Biochemist: The target is an S-adenosyl-L-methionine-dependent methyltransferase from Mycobacteriales, possibly just one domain, and the binder is a 94-residue minibinder.

Target sequence: MTAAVPDSTAVRVALWRALHVQLDPPPHVLDDEIGLKLADPADGWRERGDMDPVGTSRFRASIVVRSRFVEDLLIEQAGRVDQYVLLGAGLETFPQRRPDIAARYRVFEVDEPATQEWKRRRLVEAGYGLPDWLRSVPVDFETDSWWERSAAAGFDATEPAVVASLGVSMYLTDAANRETLSQLARLAPGSTVVMTFFLPFELLDEQARTGHRFSSKGAAAEGTPFISFYSPAEMVEMARAAGFADVRHVSADELNSRYFADRADGLHTTNGEELLVATT

Starting design: GELERKAEEVFELAREKFEESLEWYDENKREEVSKMSDEEKEKALDVLFNKFLDVFFEALEEYDDVGFSEEHYWDLFAEASKLFRKFREKILER

A model of the two together, with the target as the first chain:
């Protein structure tokens, strides 16, 4: 067996979070350079085309704000909810950045085996360790039930949970997204789901279109094209049809008002990726 | 080899299209844009850049079978971003 390597997108996203800290003026939306340590990229990684300091600013904003939104939710929910499931965990680092909050949860990180093997090894090598409340749930999304695999790792579906799905839905079919929402709607009452989604090209503001064009070509070239896009109205309707008690769209405007207000540098997210928040 | 040569062709295509867009702007829009506020100029830049990208990506379709990697598309993104910054600087000077 060859050594595991992390998903290239998970690495890119982790490096973008680090670049936000290194390149964007304070205050930082998210202070995360741990993903860079976990990714352990080759020297010269800042010279990569996907690391262009100016061209990637809105990608960085989108990536940090979606993680920050979930982190704020977890801080708010700690003590009332004690389970957190991250679908498509990649190289996300909330447990390492906020162990004071994360340790109040049983944390279930769900992702493909290769990325999980790499992350576990890097967490040990970098000195963060593998605490007993942090559960790695490797899943082949093509053949496995993340629900059953998480349950085997100690997830209790009869207790409320926070579930986050960040940067996943655009890779799944419409049928798979609807099934995921249907499954999540059966979580115990008082559970909160945060899911990001891509808007269709026609609805993108001009600033989002540039990034969409190039990233779509890149994703397709890697064999993982973006295949699902939703208007906010469609996304809300899907969640309501799945049976959630309360459903809310979090727009780029709302994220910008909350996390990017009054910046001298003009950093802001675009409507390329927005959030659904649904409660059971 | 052949993949790198095709990538160089695409980079040259992008540079050529940006230079054509800049020449068109100088001949057709310079006076109108010079009267705009900075905010109006930024909106015009975003629209202009996306019109360029429409034309560029249409032409890029003939390279669909070449087998460019994700890295090649991101390198192209970086090049396009650099060209756009030069274009933006030129417009905002005026």
């Amino acid at each position: 067996m060859t050594a595991a390597v992390p998903d290239s997108t998970a690495v890119r996203v982790a490096l973008w979070r680090a670049l936000h800290v290194q390149l964007d003026p304070p205050p930082h939306v998210l202070d995360d350079e741990i993903g860079l340590k976990l990714a352990d990229p080759a020297d010269g990684w800042r010279e990569r085309g996907d690391m262009d300091p100016v061209g990637t600013s809105r990608f960085r904003a989108s990536i940090v704000v979606r993680s920050r939104f979930v982190e704020d939710l977890l801080i708010e929910q700690a003590g009332r909810v004690d389970q957190y499931v991250l679908l498509g965990a990649g190289l996300e680092t909330f447990p390492q950045r906020r162990p004071d909050i994360a340790a109040r949860y049983r944390v279930f990180e769900v992702d493909e085996p290769a990325t999980q093997e790499w992350k576990r090894r890097r967490l040990v090598e970098a000195g963060y360790g593998l605490p007993d409340w942090l559960r790695s749930v490797p899943v082949d999304f093509e053949t496995d039930s993340w629900w059953e695999r998480s349950a085997a790792a100690g997830f209790d579906a009869t207790e409320p949970a926070v579930v986050a799905s960040l940067g996943v839905s655009m890779y799944l079919t419409d049928a798979a997204n609807r099934e995921t929402l249907s499954q999540l709607a059966r979580l115990a009452p008082g559970s909160t789901v945060v899911m990001t989604f891509f808007l269709p090209f026609e609805l993108l503001d001009e600033q989002a279109r540039t990034g969409h064009r190039f990233s779509s070509k890149g994703a397709a070239a890697e064999g993982t094209p973006f295949i699902s896009f939703y208007s906010p109205a469609e996304m809300v309707e899907m969640a309501r049809a799945a049976g959630f008690a309360d459903v809310r769209h979090v727009s780029a405007d709302e994220l910008n008002s909350r996390y990017f207000a009054d910046r001298a540098d003009g950093l802001h997210t675009t409507n390329g990726e927005e959030l659904l928040v649904a409660t059971t | 080899g052949e993949l790198e040569r095709k990538a160089e062709e695409v980079f040259e295509l992008a540079r050529e299209k940006f230079e054509e867009s800049l020449e068109w702007y100088d001949e057709n829009k310079r006076e109108e844009v010079s009267k705009m506020s900075d905010e109006e100029k930024e909106k015009a830049l975003d629209v202009l850049f996306n019109k360029f990208l429409d034309v560029f990506f249409e032409a890029l379709e003939e390279y669909d079978d070449v087998g460019f990697s994700e890295e090649h598309y991101w390198d192209l993104f970086a090049e396009a971003s650099k060209l756009f910054r030069k274009f933006r600087e030129k417009i905002l000077e005026r």

How does it sit?

Structural biologist: Binder helix 2 lies along the target helix bearing E206, T210, R213, F214 and K217. The binder's L53, F57, L76, F77 and A80 gather around target F214, while its W74, on helix 3, nestles among target residues including W16 and F59. These structures and outcomes are all computed: a prediction, not an assay, decides each verdict.

Biochemist: Any binding benefit from F57N, L76F and R85Y?

Structural biologist: No predicted benefit, no harm, so the baseline stays. N57 still meets target R213 and F214 but leaves K217, which binder L60 picks up. F76 keeps target F214, and Y85 gives up a salt bridge to target D52. Neither that bridge nor the ring at 57 looks essential in this combination.

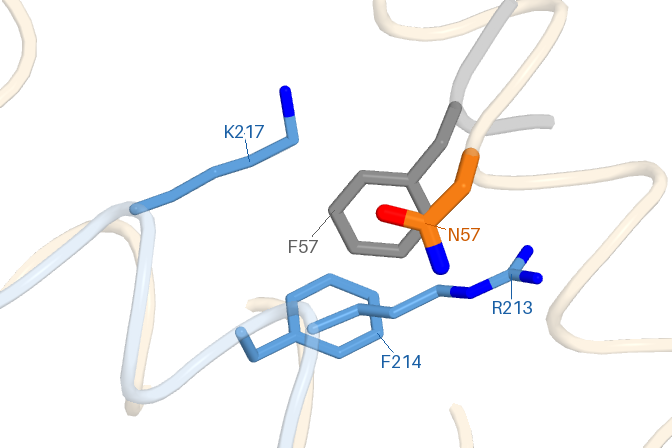
F57N beside target R213, F214 and K217, with the old side chain gray, the new one orange and the target's residues blue. The close-ups each come from a single predicted structure, whose polar contacts are dashed; some don't hold up in repeat predictions, and the text doesn't count them.

Biochemist: Are E23K, E70G and K90R bad news for binding?

Structural biologist: No, good news: predicted binding rises, and this becomes the baseline. Binder positions 23 and 90 make no lasting target contact. E70 bridges to target R12 but also crowds the like-charged E222, and glycine removes both interactions. Relieving that repulsion may help, though no replacement is tested alone.

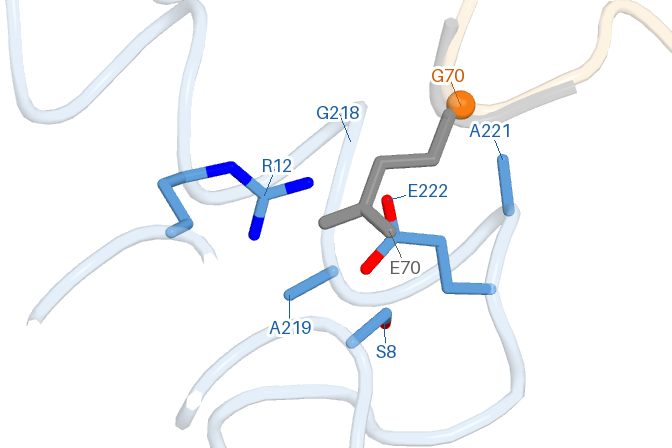
E70G near target R12, G218, A221 and E222.

Biochemist: Tell me whether L53I, F57Y and A78G affect binding.

Structural biologist: They seem to: modelled binding weakens sharply. I53 loses target R213, Y57 keeps the old ring's partners, and G78 only grazes target G49. Binder N50 also loses its hydrogen bonds to target E206. Branching near the backbone may fit position 53 poorly, but the blame could be shared.

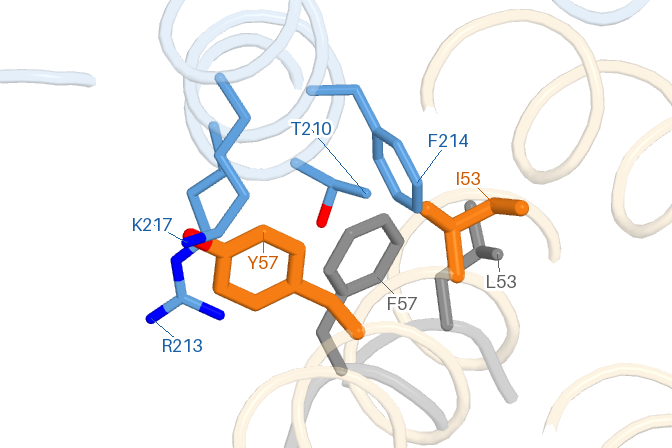
F57Y and L53I by target T210, R213, F214 and K217, with the old binder laid onto the new pose.

Biochemist: Is anything gained from F49L, D54A and S81V?

Structural biologist: Nothing. Together they're a large predicted liability. L49 loses a faint contact with target T210, and alanine cannot keep D54's salt bridge to target R213. V81 settles against target V54 and G55, apparently without compensating.

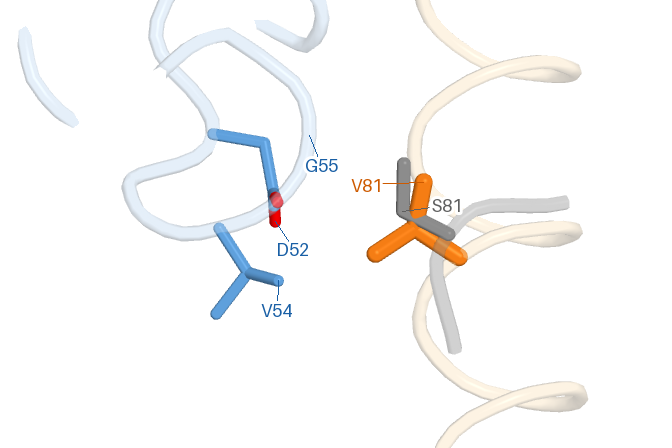
S81V beside target D52, V54 and G55.

Biochemist: Frankly, is S69L bad news?

Structural biologist: Yes, predicted binding suffers badly. The binder's loop serine brushes target A221, while leucine makes no lasting contact. The pose shifts, and helix 2 rearranges its contacts with target E206 and T210. Perhaps this loop needs a small polar residue to position the helices.

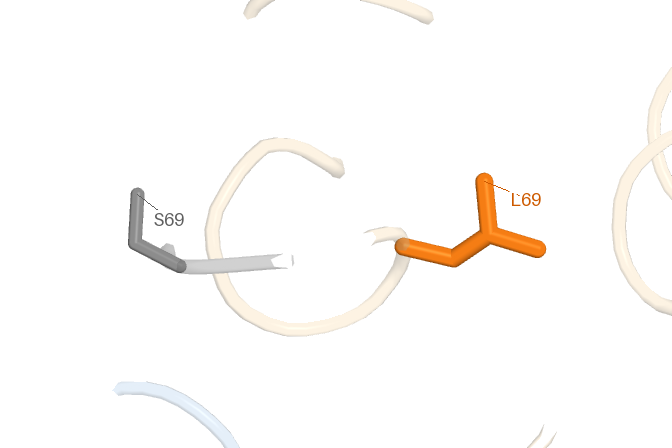
S69L, with the old binder laid onto the new pose.

Biochemist: Does F77A affect how the binder binds?

Structural biologist: It doesn't appear to change predicted binding, and the baseline stands. Alanine keeps target F214 but loses G55, T56 and F59. New hydrogen bonds, from binder N50 to target T210 and R213 and from binder S81 to target D52, may offset the missing ring.

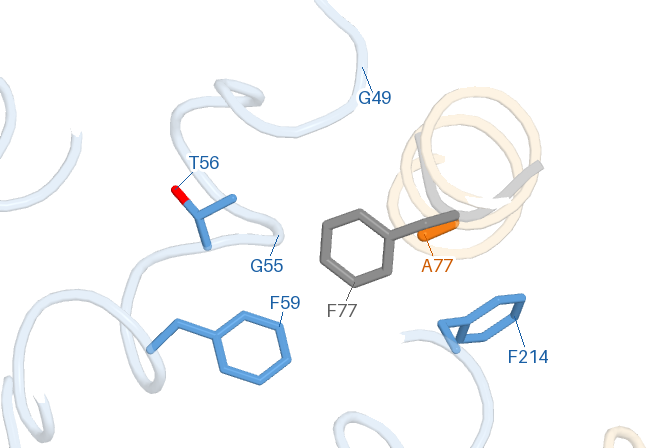
F77A among target G55, T56, F59 and F214.

Biochemist: Any benefit from E19P?

Structural biologist: None. It's a major liability in the prediction. Neither residue has a stable target contact, so the interface doesn't explain it. Proline lacks the backbone hydrogen a helix needs and may distort binder helix 1.

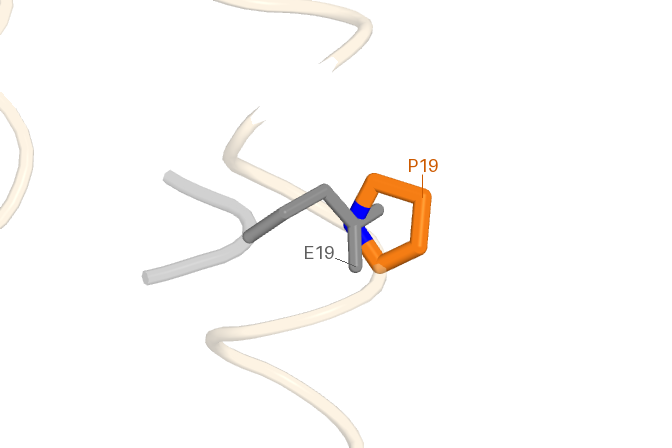
E19P on the binder, with no target residue close enough to draw.

Biochemist: Do F57Q, Y73I and A80I spell trouble?

Structural biologist: Yes, computed binding falls steeply. Q57 leaves target F214 and only skims R213 and K217. I73 trades target A221 for G218, and I80 stays on F214. Asparagine at 57 is tolerated in the first trial, so the branched newcomers are also suspects.

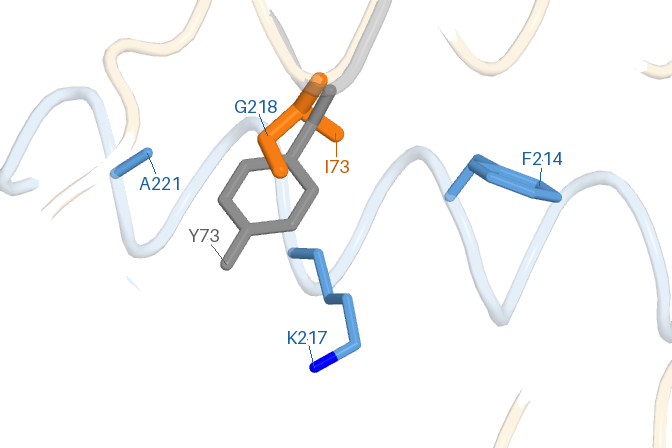
Y73I beside target F214, K217, G218 and A221.

Biochemist: Tell me whether L53F makes a difference.

Structural biologist: It seems to: predicted binding weakens greatly. Like isoleucine, phenylalanine keeps target T210 and F214 but loses R213. Binder L76 also comes off target F214. I infer that leucine's shape matters here, beyond its hydrophobicity.

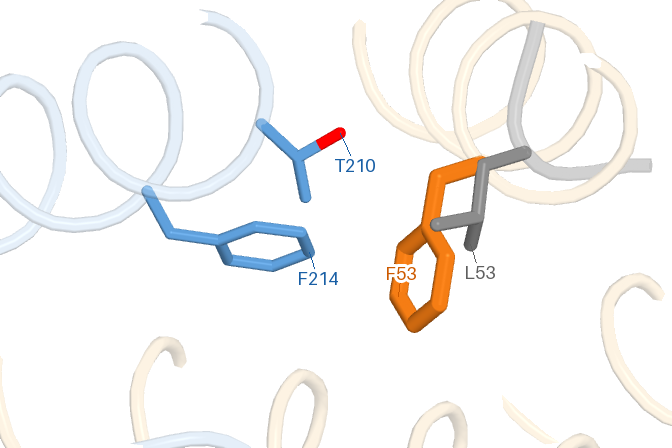
L53F by target T210 and F214, with the old binder laid onto the new pose.

Biochemist: Does binding benefit from F57L, Y73F and L76M?

Structural biologist: No, the predicted cost is large. L57 loses target K217, F73 keeps the tyrosine's partners without its hydroxyl, and M76 hardly reaches target F214. Helix 2 also sheds hydrogen bonds to target E206 and Q207. The packing may loosen, but no culprit is isolated.

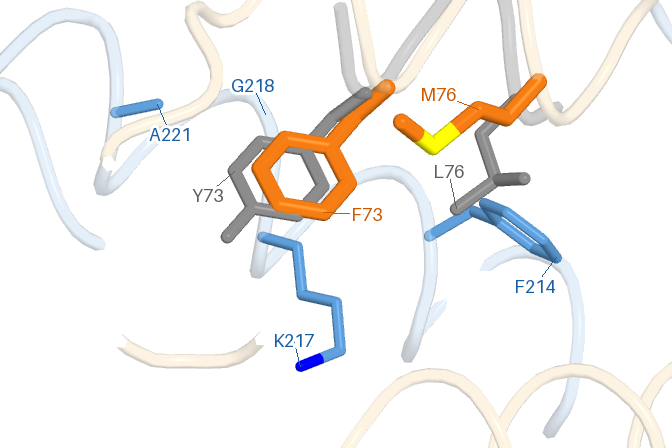
Y73F and L76M near target F214, K217, G218 and A221.

Biochemist: Is L60V bad news?

Structural biologist: Yes, modelled binding suffers heavily. Leucine only brushes target K217, and the shorter valine loses even that. Binder L53 also leaves target R213, and binder L76 leaves F214, so L60 may brace its neighbours.

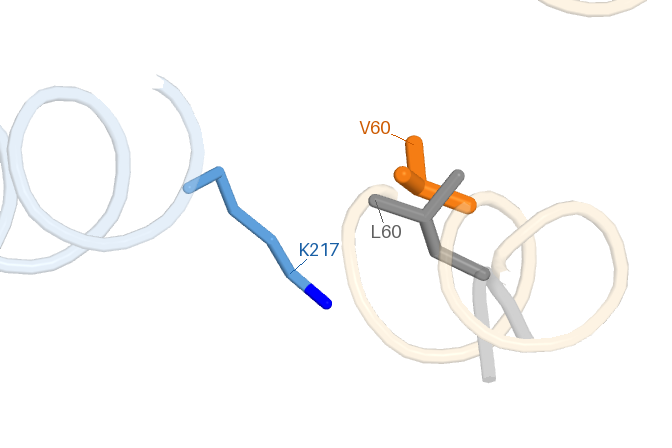
L60V near target K217.

Biochemist: Do F68H, F77I and R85Y affect binding?

Structural biologist: They seem to: predicted binding is far weaker. In the baseline, F68 grazes target A221, F77 covers the patch around target F59, and R85 pairs with target D52. The variant's placement is too uncertain to read new contacts or assign a cause.

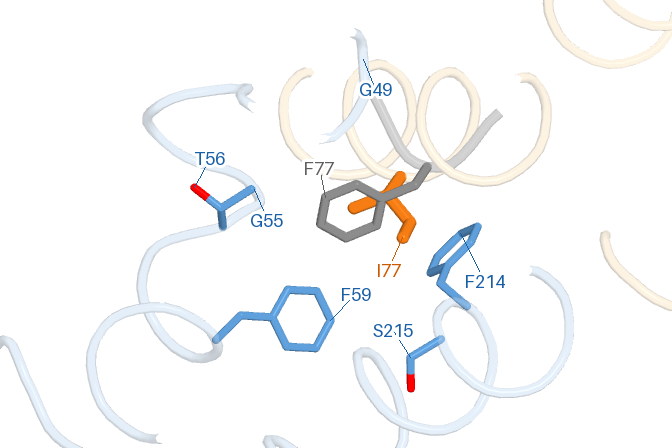
F77I with target G55, T56, F59 and F214.

Biochemist: Any binding benefit from R94N?

Structural biologist: Yes, a predicted benefit, and it carries forward into the baseline. Neither version of the binder's terminal residue holds onto the target. Binder W74 merely loses target G49, so the contacts don't explain the gain.

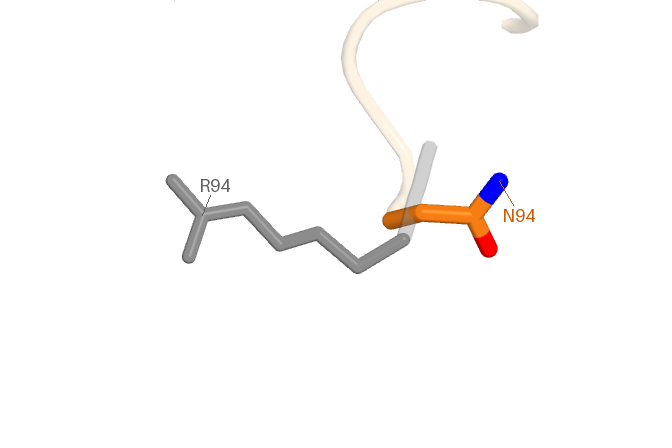
R94N on the binder, with no target residue close enough to draw.

Biochemist: Are F57M, F77M and A80L bad news?

Structural biologist: Yes, expected binding drops sharply. M57 keeps the ring's partners, M77 loses target T56, and L80 stays on target F214, while binder L53 loses it. Since alanine is tolerated at 77, crowding around target F214 seems likelier than simple loss of that ring.

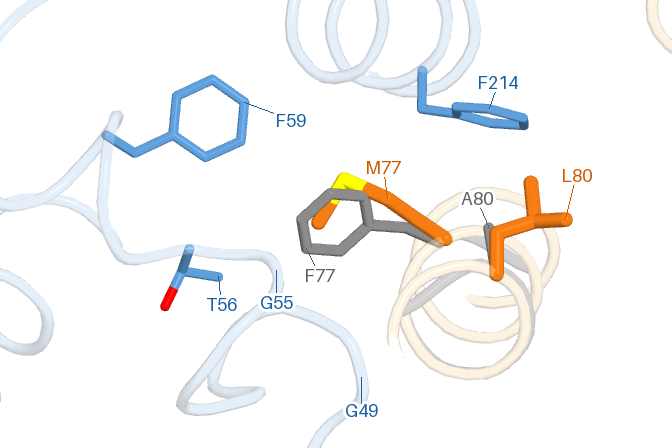
F77M and A80L among target G55, T56, F59 and F214.

Biochemist: Tell me whether D54S, L76I and S81L change binding.

Structural biologist: They seem to: computed binding weakens substantially. S54 forfeits the salt bridge to target R213, I76 scarcely meets target F214, and L81 rests on target G55. Both trials removing D54 also make 81 hydrophobic, so those effects can't be separated.

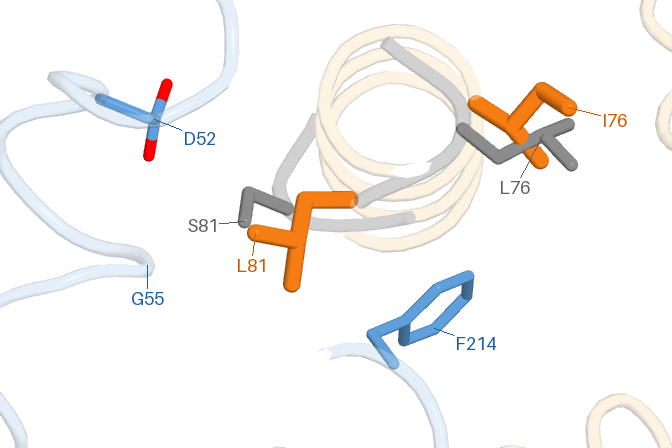
S81L and L76I near target D52, G55 and F214.

Biochemist: Is there a benefit from D64E?

Structural biologist: None. It's a severe predicted liability. The salt bridge to target K217 survives, but helix 2 loses contacts with target E206, Q207 and R213. The longer acid may hold the binder's loop differently, so matching the charge seems insufficient.

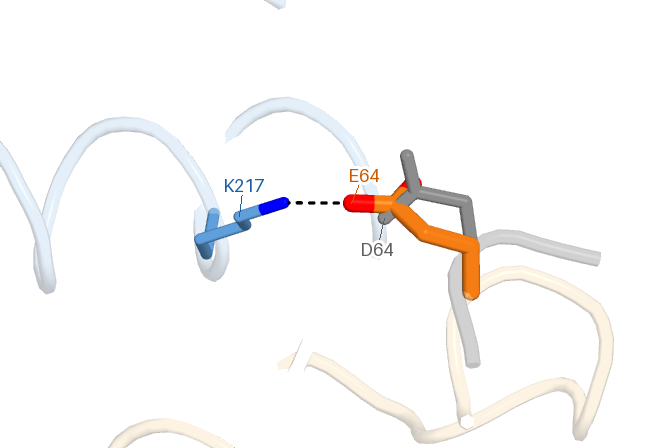
D64E beside target K217.

Biochemist: Are A14M, R85E and L92F bad news?

Structural biologist: No, good news: predicted binding rises, and all three join the baseline. M14 reaches from helix 1 to target F214, which alanine does not. E85 keeps target V54 but loses the bridge to D52, and position 92 stays off the interface. Extra hydrophobic cover for target F214 is a plausible explanation, though unproven.

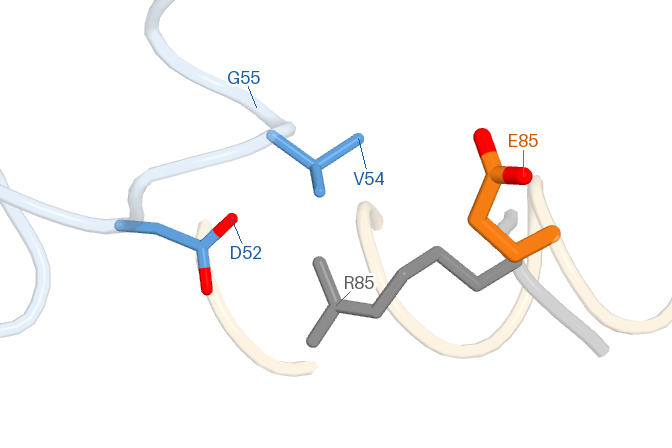
R85E near target D52, V54 and G55.

Biochemist: Which design comes out best overall?

Structural biologist: That one, carrying A14M, E23K, E70G, R85E, K90R, L92F and R94N. Its interface is confidently modelled, and its predicted binding is far better than the starting design's.

Final design: GELERKAEEVFELMREKFEESLKWYDENKREEVSKMSDEEKEKALDVLFNKFLDVFFEALEEYDDVGFSGEHYWDLFAEASKLFEKFRERIFEN

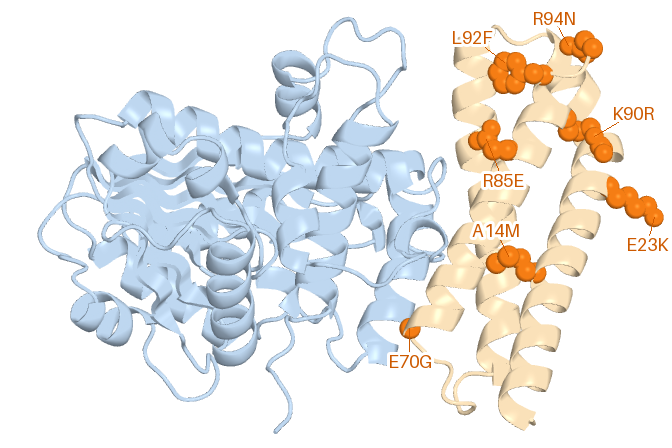
The final complex, target pale blue and binder pale orange, with side chains that differ from the start as orange spheres.

Biochemist: So what does this target want from a binder?

Structural biologist: The predictions favor well-fitted hydrophobic cover for target F214, from the binder's M14, L53, F57, L76, F77 and A80. Leucine is preferred at 53, whereas 77 tolerates alanine. Binder Y73 and W74 supply broad aromatic surfaces, though W74 is never varied. Around that core, binder N50 hydrogen-bonds to target E206 and R213, and the binder's aspartates at 46, 54 and 64 pair with target R58, R213 and K217.

The best design also has no acid at 70 facing target E222, and does without a salt bridge from 85. On the binder, the predictions argue against proline in helix 1, shortening L60, lengthening D64 and putting leucine at 69. More tentatively, since those replacements only come in groups, they discourage bulky hydrophobic side chains at 80 and 81.